Substitutions in a minibinder for a Pseudomonas OmpR/PhoB-type domain

The target is an OmpR/PhoB-type domain-containing protein from Pseudomonas.

Target sequence: MDTALSTRPEHWVFDFTARELRTTHICIHLTSTESLLIKTLMHSHSRICSKQQLILGIDKDIHRYSGLEMCLSRLQLKFKDAFGERLFRSVRNCGYCLVQDLQTPLPNGKALGRLHRHQGAGSSPVSQV

Starting binder: HRSFMERIIEELMGMSEEEMLRFLQTFLDYDLARALVRRMRRRGLYSKEDRVRFFREFLMYDD

Folding the sequences together gives this model.
């Protein structure tokens, strides 16, 4: 591995209830809309969510809501600012899809050793203060 | 110590609308970058200070 002291996470945990997207080192807060967008993207069977599916996923009227692009833009920029990576990309004429592997906390199994994993817990969150 | 977002805001201060679109496309897909630039245009954000204020408020938005 070229980066033995890599600061890049192996995976991201999306906690819908807490409205957080985190690694062992960095945690960002999400708005309710941003959390619903991620949830909708994660549950798409085709991995590509249309604009209509995203609007419905955030509980808005597909015929009246016009804020989707602003919310997606904010979400992408927040992710890029925190992690240096893209969270999703546009698929021309189809919609959007995630380009990172996101995991969720287990409902009741986090204490089980195999499913309860922390990557390098020694790093202090001394980033942007 | 300067965050990625502060760097974006600083870059926007000297850009034409076309330059903003190209710059934002390095982080956003085209349709999103276009929508953001269009929103700034509709708001009549003519001064660099107005654009910086808009972008900071946009990033700090909580719904």
């Amino acid at each position: 591995m070229d980066t033995a002291l890599s600061t890049r996470p192996e995976h991201w945990v999306f906690d819908f209830t807490a409205r957080e997207l985190r690694t062992t080192h960095i945690c960002i807060h999400l708005t309710s809309t941003e959390s619903l967008l991620i949830k909708t993207l994660m549950h798409s069977h085709s991995r590509i969510c249309s604009k209509q599916q995203l609007i419905l996923g955030i509980d808005k009227d597909i015929h009246r809501y016009s804020g989707l692009e602003m919310c997606l833009s904010r979400l992408q920029l927040k992710f890029k600012d925190a992690f240096g990576e893209r969270l999703f990309r546009s698929v021309r004429n189809c919609g959007y899809c995630l380009v990172q592997d996101l995991q969720t906390p287990l409902p009741n199994g986090k204490a089980l050793g195999r499913l309860h994993r922390h990557q390098g817990a020694g790093s202090s969150p001394v980033s942007q203060v | 110590h300067r965050s990625f977002m502060e760097r974006i805001i600083e870059e926007l201060m000297g850009m034409s609308e076309e330059e903003m679109l190209r710059f934002l496309q390095t982080f956003l897909d085209y349709d999103l970058a276009r929508a953001l630039v269009r929103r700034m245009r509709r708001r009549g954000l003519y001064s660099k200070e107005d654009r910086v204020r808009f972008f900071r408020e946009f990033l700090m938005y909580d719904d």

All structures and binding effects described here, however plausible, are computed predictions rather than measurements.

Is it true that the binder's Leu32→His/Ala35→Leu/Tyr61→Asp variant is predicted to bind more poorly than the reference, the best design so far? Leu32 nestles among target Glu69, Leu72, Phe88 and Tyr96, Ala35 meets Glu69, and Tyr61 lies against Arg74. Yes, it is predicted to bind far more poorly. No reliable complex emerges, perhaps because polar histidine suits the largely hydrophobic site around Leu32 badly.

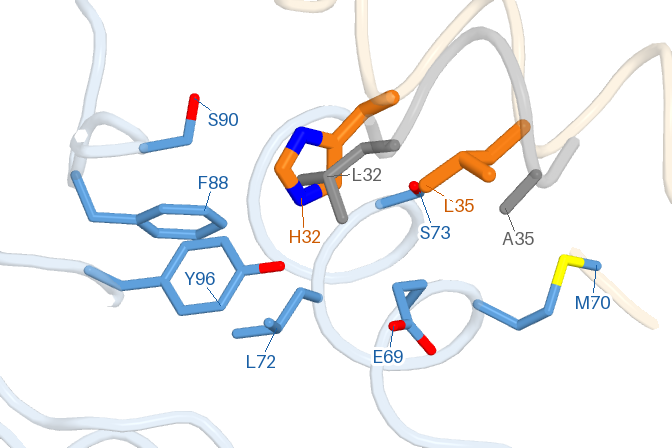
Leu32→His/Ala35→Leu near target Glu69, Leu72, Phe88 and Tyr96, with old side chains gray, new ones orange and target residues blue. Only one of the repeated predictions is pictured each time, with dashes for its possible hydrogen bonds; the text follows the consensus of the predictions, so the two can differ.

Is the binder improved by Asp31→Ile/Arg39→Glu/Tyr61→Ala? Asp31 hydrogen-bonds to target Tyr96, Arg39 rests on Met70, and Tyr61 on Arg74. It appears so: predicted binding improves, and this becomes the reference. Ile31 only grazes target Ser90 and Tyr96, while Glu39 and Ala61 keep their predecessors' partners. The contacts do not explain the gain, but the old hydrogen bond and the ring at 61 seem dispensable.

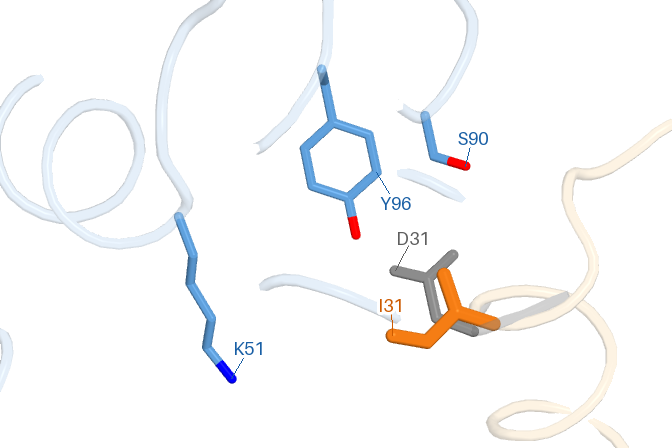
Asp31→Ile with target Lys51, Ser90 and Tyr96.

Could Met5→Tyr/Glu57→Arg/Ala61→Arg boost predicted affinity? Met5 touches target Asp81 and hydrogen-bonds to it through the backbone, Glu57 has no steady partner, and Ala61 meets Arg74. No, predicted binding falls. Tyr5 reaches target Leu77, Lys78 and Asp81, hydrogen-bonding to the Lys78 backbone, but Arg61 brings a positive charge close to Arg74. Repulsion there may outweigh the added contacts.

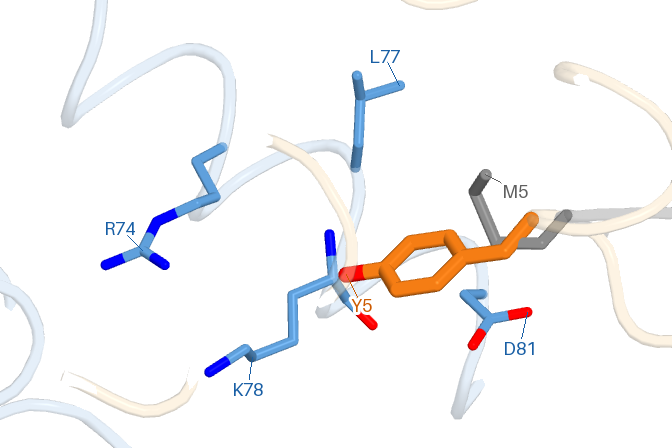
Met5→Tyr with target Arg74, Leu77, Lys78 and Asp81.

How does Ser3→Met/Leu28→Tyr/Asp29→Gln/Phe55→Tyr stack up against the reference? Ser3 brushes target Asp81, and Leu28 lies on Ser73, Gln76 and Leu77. Asp29 forms a salt bridge with target Arg86 and hydrogen-bonds to Ser90, while Phe55 has no lasting contact. The variant is predicted to fall far behind and cannot be placed with confidence. Neutral glutamine cannot make the salt bridge, and tyrosine may crowd the space leucine filled.

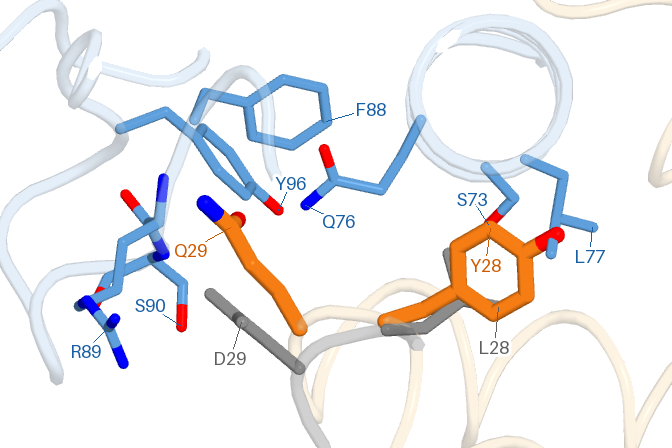
Leu28→Tyr/Asp29→Gln laid onto the reference pose, with target Ser73, Gln76, Leu77, Arg89 and Ser90.

Is Phe4→Met/Leu28→Phe/Glu39→Tyr/Ala61→Tyr predicted to bind more poorly than the reference? Phe4 covers target Leu77, Lys80 and Asp81, and Leu28 shares Leu77. Glu39 meets target Met70, and Ala61 meets Arg74. Yes, far more poorly in the prediction, with no dependable binding arrangement. The starting binder accommodates Tyr61, so suspicion falls on the others, including another bulky ring at 28.

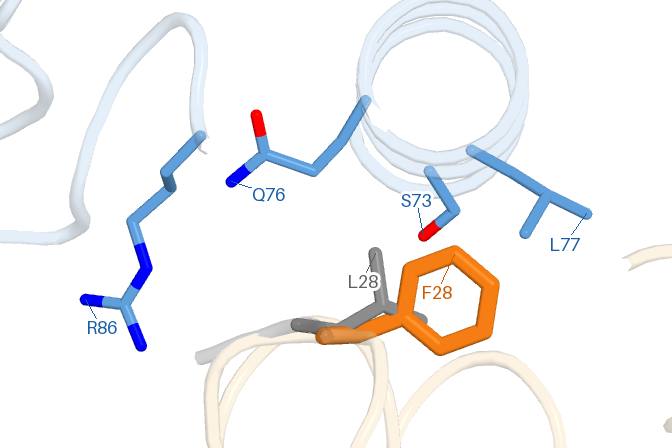
Leu28→Phe with target Ser73, Gln76, Leu77 and Arg86.

Does Phe4→His/Phe27→Thr improve the binder? Both phenylalanines lie against target Leu77 and Lys80, and Phe4 also reaches Asp81. It appears not; predicted binding worsens sharply. His4 keeps only target Asp81, and Thr27 skims the surface. New contacts from binder Thr26 to the target's Arg86 and from Ile31 to Ser90 do not compensate. The rings probably supply hydrophobic cover for Leu77 and the hydrocarbon stem of Lys80.

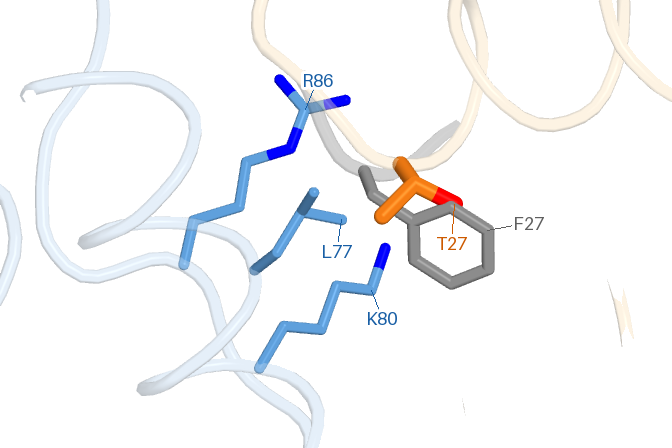
Phe27→Thr with target Leu77, Lys80 and Arg86.

Could Met5→Tyr/Glu17→Asp/Leu36→Val/Ala61→Arg strengthen modelled binding? Met5 contacts target Asp81, Leu36 spans Met70 and Ser73, Ala61 meets Arg74, and Glu17 has no regular partner. No, a large loss is predicted. Tyr5 lies on target Leu77 and Asp81 and hydrogen-bonds to the Leu77 backbone, Val36 retains only Met70, and Arg61 hardly reaches Arg74. Arginine at 61 is again a suspect, though nothing isolates it.

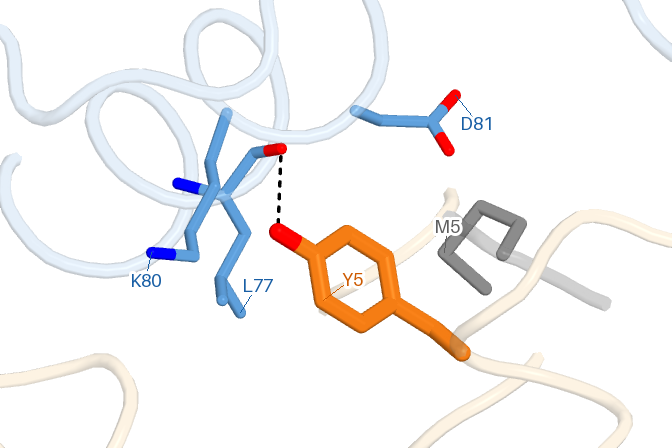
Met5→Tyr with target Leu77, Lys80 and Asp81.

Where does Leu28→Lys/Leu32→Lys stand against the reference? Leu28 occupies the target helix at Ser73, Gln76 and Leu77, and Leu32 the neighboring site lined by Glu69, Leu72, Phe88 and Tyr96. Far behind in predicted binding. No trustworthy complex forms. Burying charged groups where leucines sat is likely to be costly, even with the target's acidic Glu69 nearby.

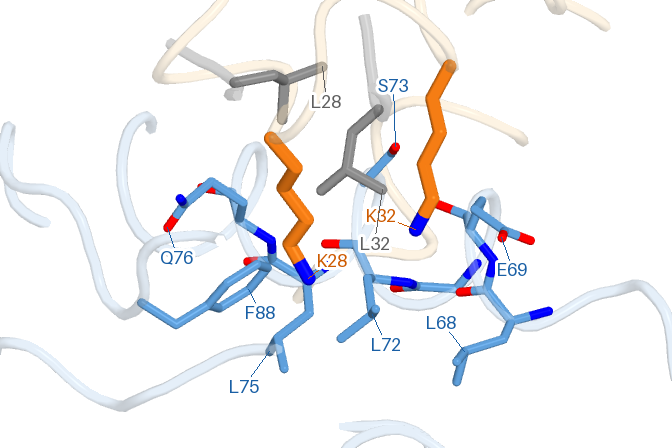
Leu28→Lys/Leu32→Lys laid onto the reference pose, with target Glu69, Leu72, Ser73, Gln76 and Phe88.

Is Phe27→Leu/Leu32→Ile expected to be a poorer binder than the reference? Phe27 covers target Leu77 and Lys80, while Leu32 fills the site by Glu69, Leu72, Phe88 and Tyr96. Yes, it is predicted to be much poorer. Leu27 keeps target Leu77 and makes a backbone hydrogen bond with Arg86, but loses Lys80. Ile32 trades Glu69 for Ser73. Both replacements are hydrophobic, so size and shape seem to matter at one or both positions.

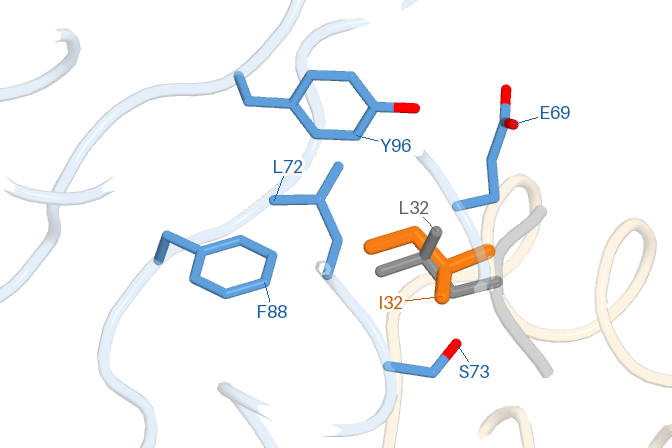
Leu32→Ile with target Glu69, Leu72, Ser73, Phe88 and Tyr96.

Is the binder helped by Leu28→Ile/Leu32→His/Ala35→Ser? The leucines cover the target from Glu69 to Leu77, Leu32 also reaching Phe88 and Tyr96, and Ala35 sits against Glu69. It appears not; predicted binding is far worse, and the binder's placement is uncertain. Histidine and serine add polarity to a close-packed face, and isoleucine branches nearer the backbone than leucine. Any of these could spoil the fit.

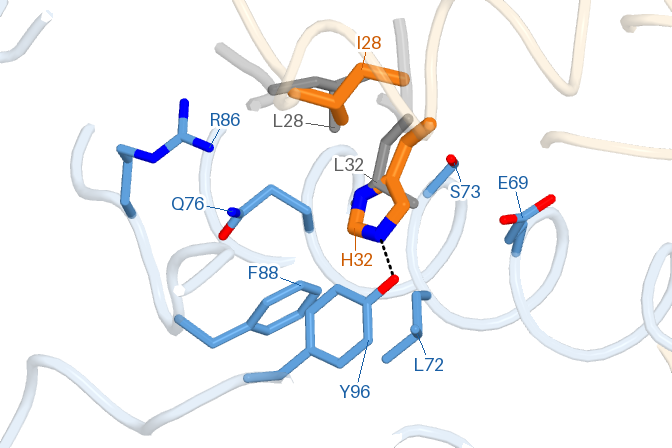
Leu28→Ile/Leu32→His with target Glu69, Leu72, Gln76, Phe88 and Tyr96.

Might Leu28→Phe/Leu36→Ile/Phe55→Tyr/Ala61→Val raise computed affinity? Leu28 and Leu36 flank target Ser73, reaching Leu77 and Met70 respectively. Ala61 meets target Arg74, and Phe55 makes no steady contact. No, predicted affinity drops steeply. With no credible complex to inspect, the cause is open, though a ring at 28 once more accompanies a loss.

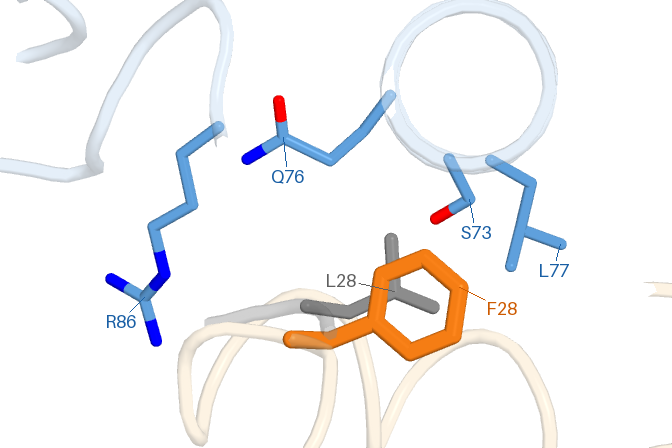
Leu28→Phe with target Ser73, Gln76, Leu77 and Arg86.

How does Ala35→Leu/Glu39→Gln/Asp62→Glu compare with the reference? Ala35 and Glu39 face target Glu69 and Met70 respectively, and Asp62 brushes Thr31. It comes far behind in the prediction, without a well-defined way of binding. The substitutions at 39 and 62 are chemically modest, so a reasonable guess is that leucine needs more room than position 35 offers.

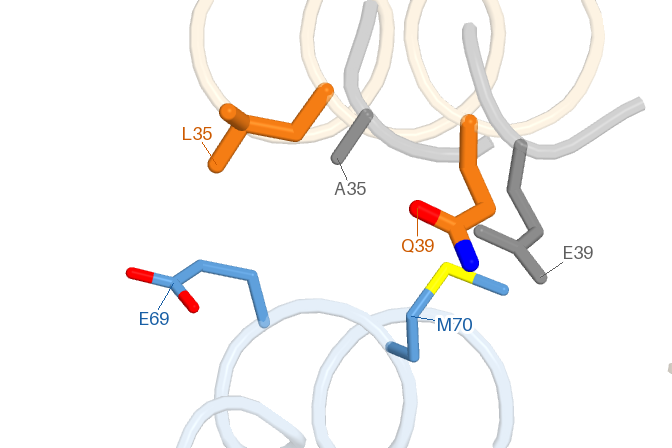
Ala35→Leu/Glu39→Gln with target Glu69 and Met70.

Is it true that Leu12→Val/Leu36→Val is predicted to bind more poorly than the reference? Leu12 has no lasting contact with the target, while Leu36 touches its Met70 and Ser73. No, it is predicted to bind more strongly and becomes the reference. Val36 keeps only target Met70, and binder Phe58 gains contact with Leu77. Smaller side chains may let the binder's helices settle more snugly. Valine at 36 is evidently acceptable, despite its presence in an earlier loss.

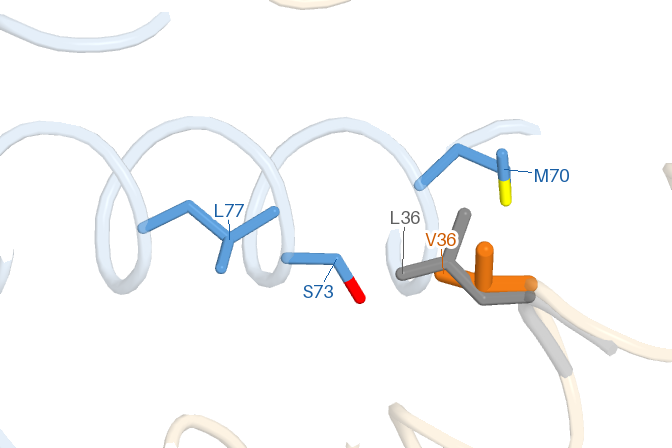
Leu36→Val with target Met70, Ser73 and Leu77.

Is this new reference improved by Met5→Tyr/Ile8→Met/Thr26→Lys? Here neither Met5 nor Ile8 steadily touches the target, while Thr26 makes a backbone hydrogen bond with its Lys80. It appears not; predicted binding is much weaker. Tyr5 meets target Leu77 and Asp81 and bonds to the Lys78 backbone, and Met8 grazes Leu77. Lys26 gives up the Lys80 bond and only brushes Arg86, while binder Asp63 loses hydrogen bonds to target Thr31 and Ser32. A positive charge near Lys80 and Arg86 may be unwelcome.

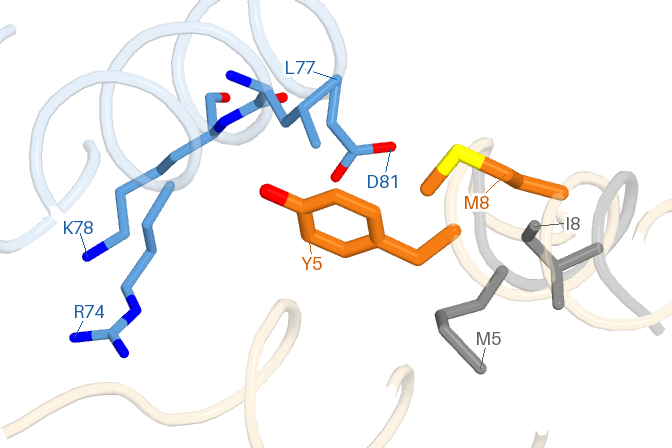
Met5→Tyr/Ile8→Met with target Arg74, Leu77, Lys78 and Asp81.

Could Leu28→Phe/Ala35→Arg/Val36→Ile/Glu39→Asp boost modelled binding? Leu28 rests on target Ser73, Gln76 and Leu77, Ala35 on Glu69, and both Val36 and Glu39 on Met70. No, it is predicted to reduce binding greatly, leaving no convincing complex. Arginine might in principle pair with target Glu69, but added bulk at 28 and 35 may prevent a close approach.

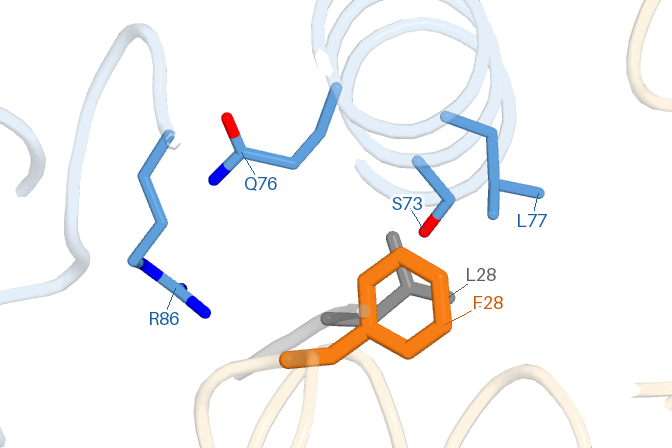
Leu28→Phe with target Ser73, Gln76, Leu77 and Arg86.

How does Phe58→Gly/Leu59→Tyr measure up to the reference? Phe58 stretches across target Met70, Ser73, Arg74 and Leu77, and Leu59 adds to the cover on Leu77. It is predicted to trail by a wide margin. Both new residues merely skim target Arg74, and the binder shifts, gaining some contacts but breaking the salt bridge from its Asp29 to Arg86. Glycine probably leaves a gap that the neighboring tyrosine cannot fill.

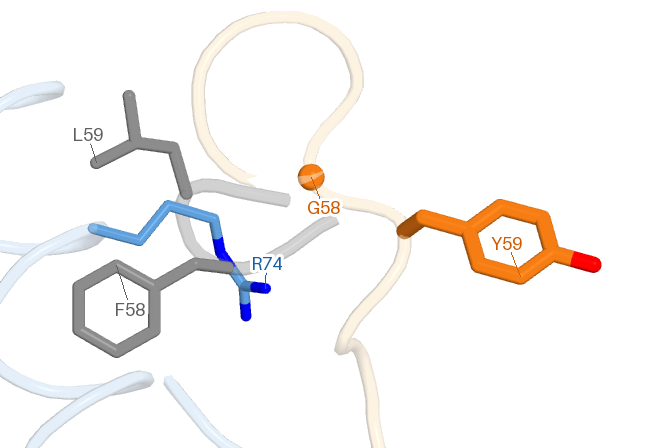
Phe58→Gly/Leu59→Tyr near target Arg74, with the old binder laid onto the new pose.

Is Gln25→Phe/Val36→Asn predicted to bind more poorly than the reference? Gln25 makes a backbone hydrogen bond with target Arg86, and Val36 leans on Met70. Yes, far more poorly according to the prediction, which finds no secure placement. Asparagine is polar and favors helices only weakly, so it may suit this helical position beside methionine badly, though Phe25 could also contribute.

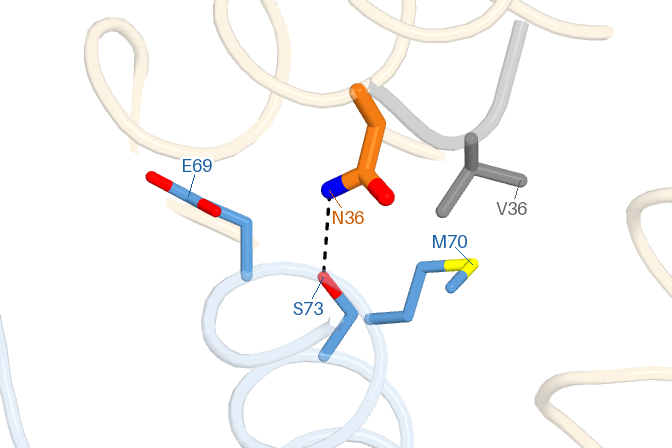
Val36→Asn with target Glu69, Met70 and Ser73.

Is the binder improved by His1→Ser/Met5→Tyr/Ile8→Met/Phe23→Tyr? None of these residues steadily contacts the target in the reference. It appears so: predicted binding improves, and this becomes the reference. Tyr5 lies on target Leu77 and Asp81, with a backbone hydrogen bond to Asp81, and Met8 grazes Leu77. Ser1 and Tyr23 stay uninvolved. Binder Phe4 trades target Leu77 for Lys80, Leu59 gains Lys78, Val36 leaves Met70, and Thr26 loses its Lys80 bond.

Tyr5 plausibly helps by widening the interface, although it also appears in losing variants. Its earlier pairing with Met8 included Lys26, which adds to the suspicion of that lysine, unless Ser1 or Tyr23 makes the difference here.

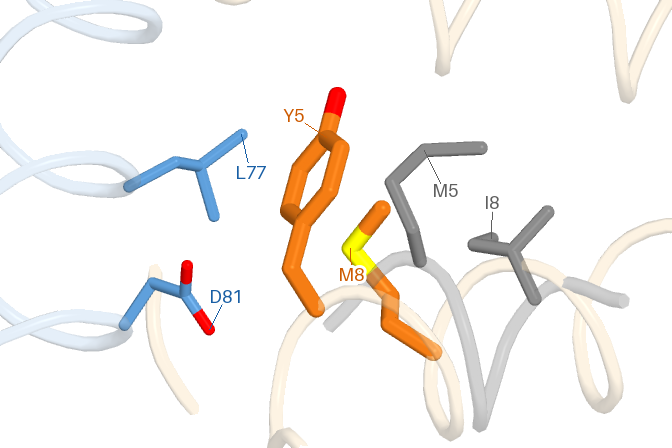
Met5→Tyr/Ile8→Met with target Leu77 and Asp81.

Could Phe27→Ile/Phe58→Thr increase computed affinity? Phe27 covers target Leu77 and Lys80, and Phe58 covers Met70, Ser73, Arg74 and Leu77. No, a large decrease is predicted. Ile27 makes only glancing contacts, and Thr58 retains just a backbone hydrogen bond with target Arg74. The binder shifts, bringing its Phe54 onto Met70 but parting its Asp29 from Arg86. Small branched side chains probably cannot replace the broad faces of the rings.

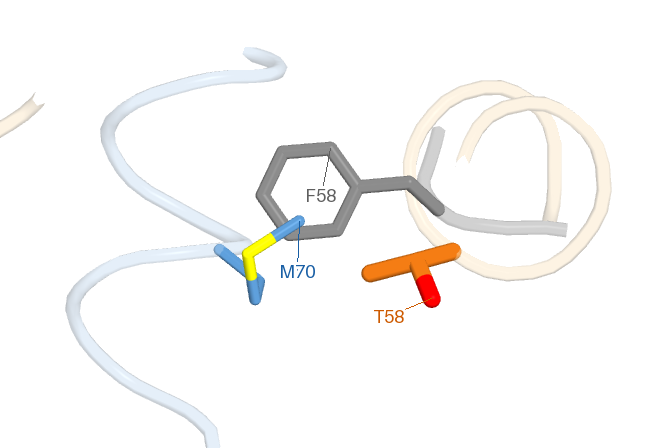
Phe58→Thr near target Met70, with the old binder laid onto the new pose.

Which design is best overall? It combines Asp31→Ile/Arg39→Glu/Tyr61→Ala, Leu12→Val/Leu36→Val and His1→Ser/Met5→Tyr/Ile8→Met/Phe23→Tyr. It is predicted to bind far better than the starting binder, through a confidently modelled interface.

Its sequence: SRSFYERMIEEVMGMSEEEMLRYLQTFLDYILARAVVREMRRRGLYSKEDRVRFFREFLMADD

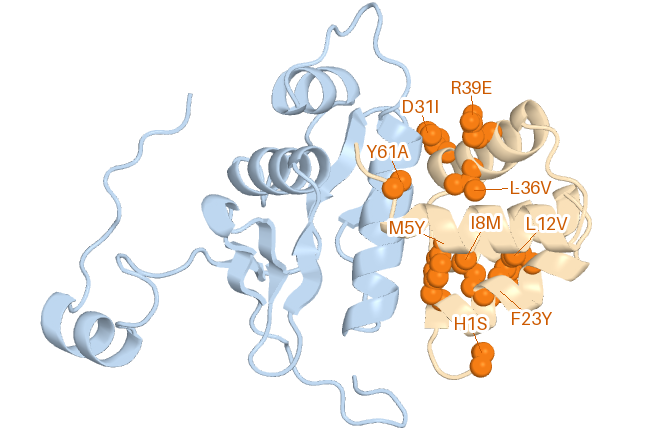
The whole final complex, with the target pale blue, the binder pale orange and side chains that differ from the start as orange spheres.

What does this target want from a binder? The predictions favor hydrophobic cover along the target helix from Glu69 to Asp81, especially around Leu77. Binder Phe27 and Phe58 supply broad rings, supported by Leu59, while Phe4 and Tyr5 extend the cover to Asp81. Leucine is favored at 28, against target Ser73, Gln76 and Leu77, and at 32, beside Leu72, Phe88 and Tyr96. Binder Asp29 supplies the acid that pairs with target Arg86 and hydrogen-bonds to Ser90. Near target Glu69 and Met70, the favored binder residues are a small alanine at 35, valine at 36 and glutamate at 39.

The predictions disfavor shrinking the binder's interface phenylalanines, replacing Leu28 or Leu32 even with isoleucine, adding bulk at 35, and putting a polar residue at 36. Positive charges at binder positions 26 and 61, near the target's own basic residues, also look best avoided. Because every variant changes several residues together, these preferences are inferred from combinations.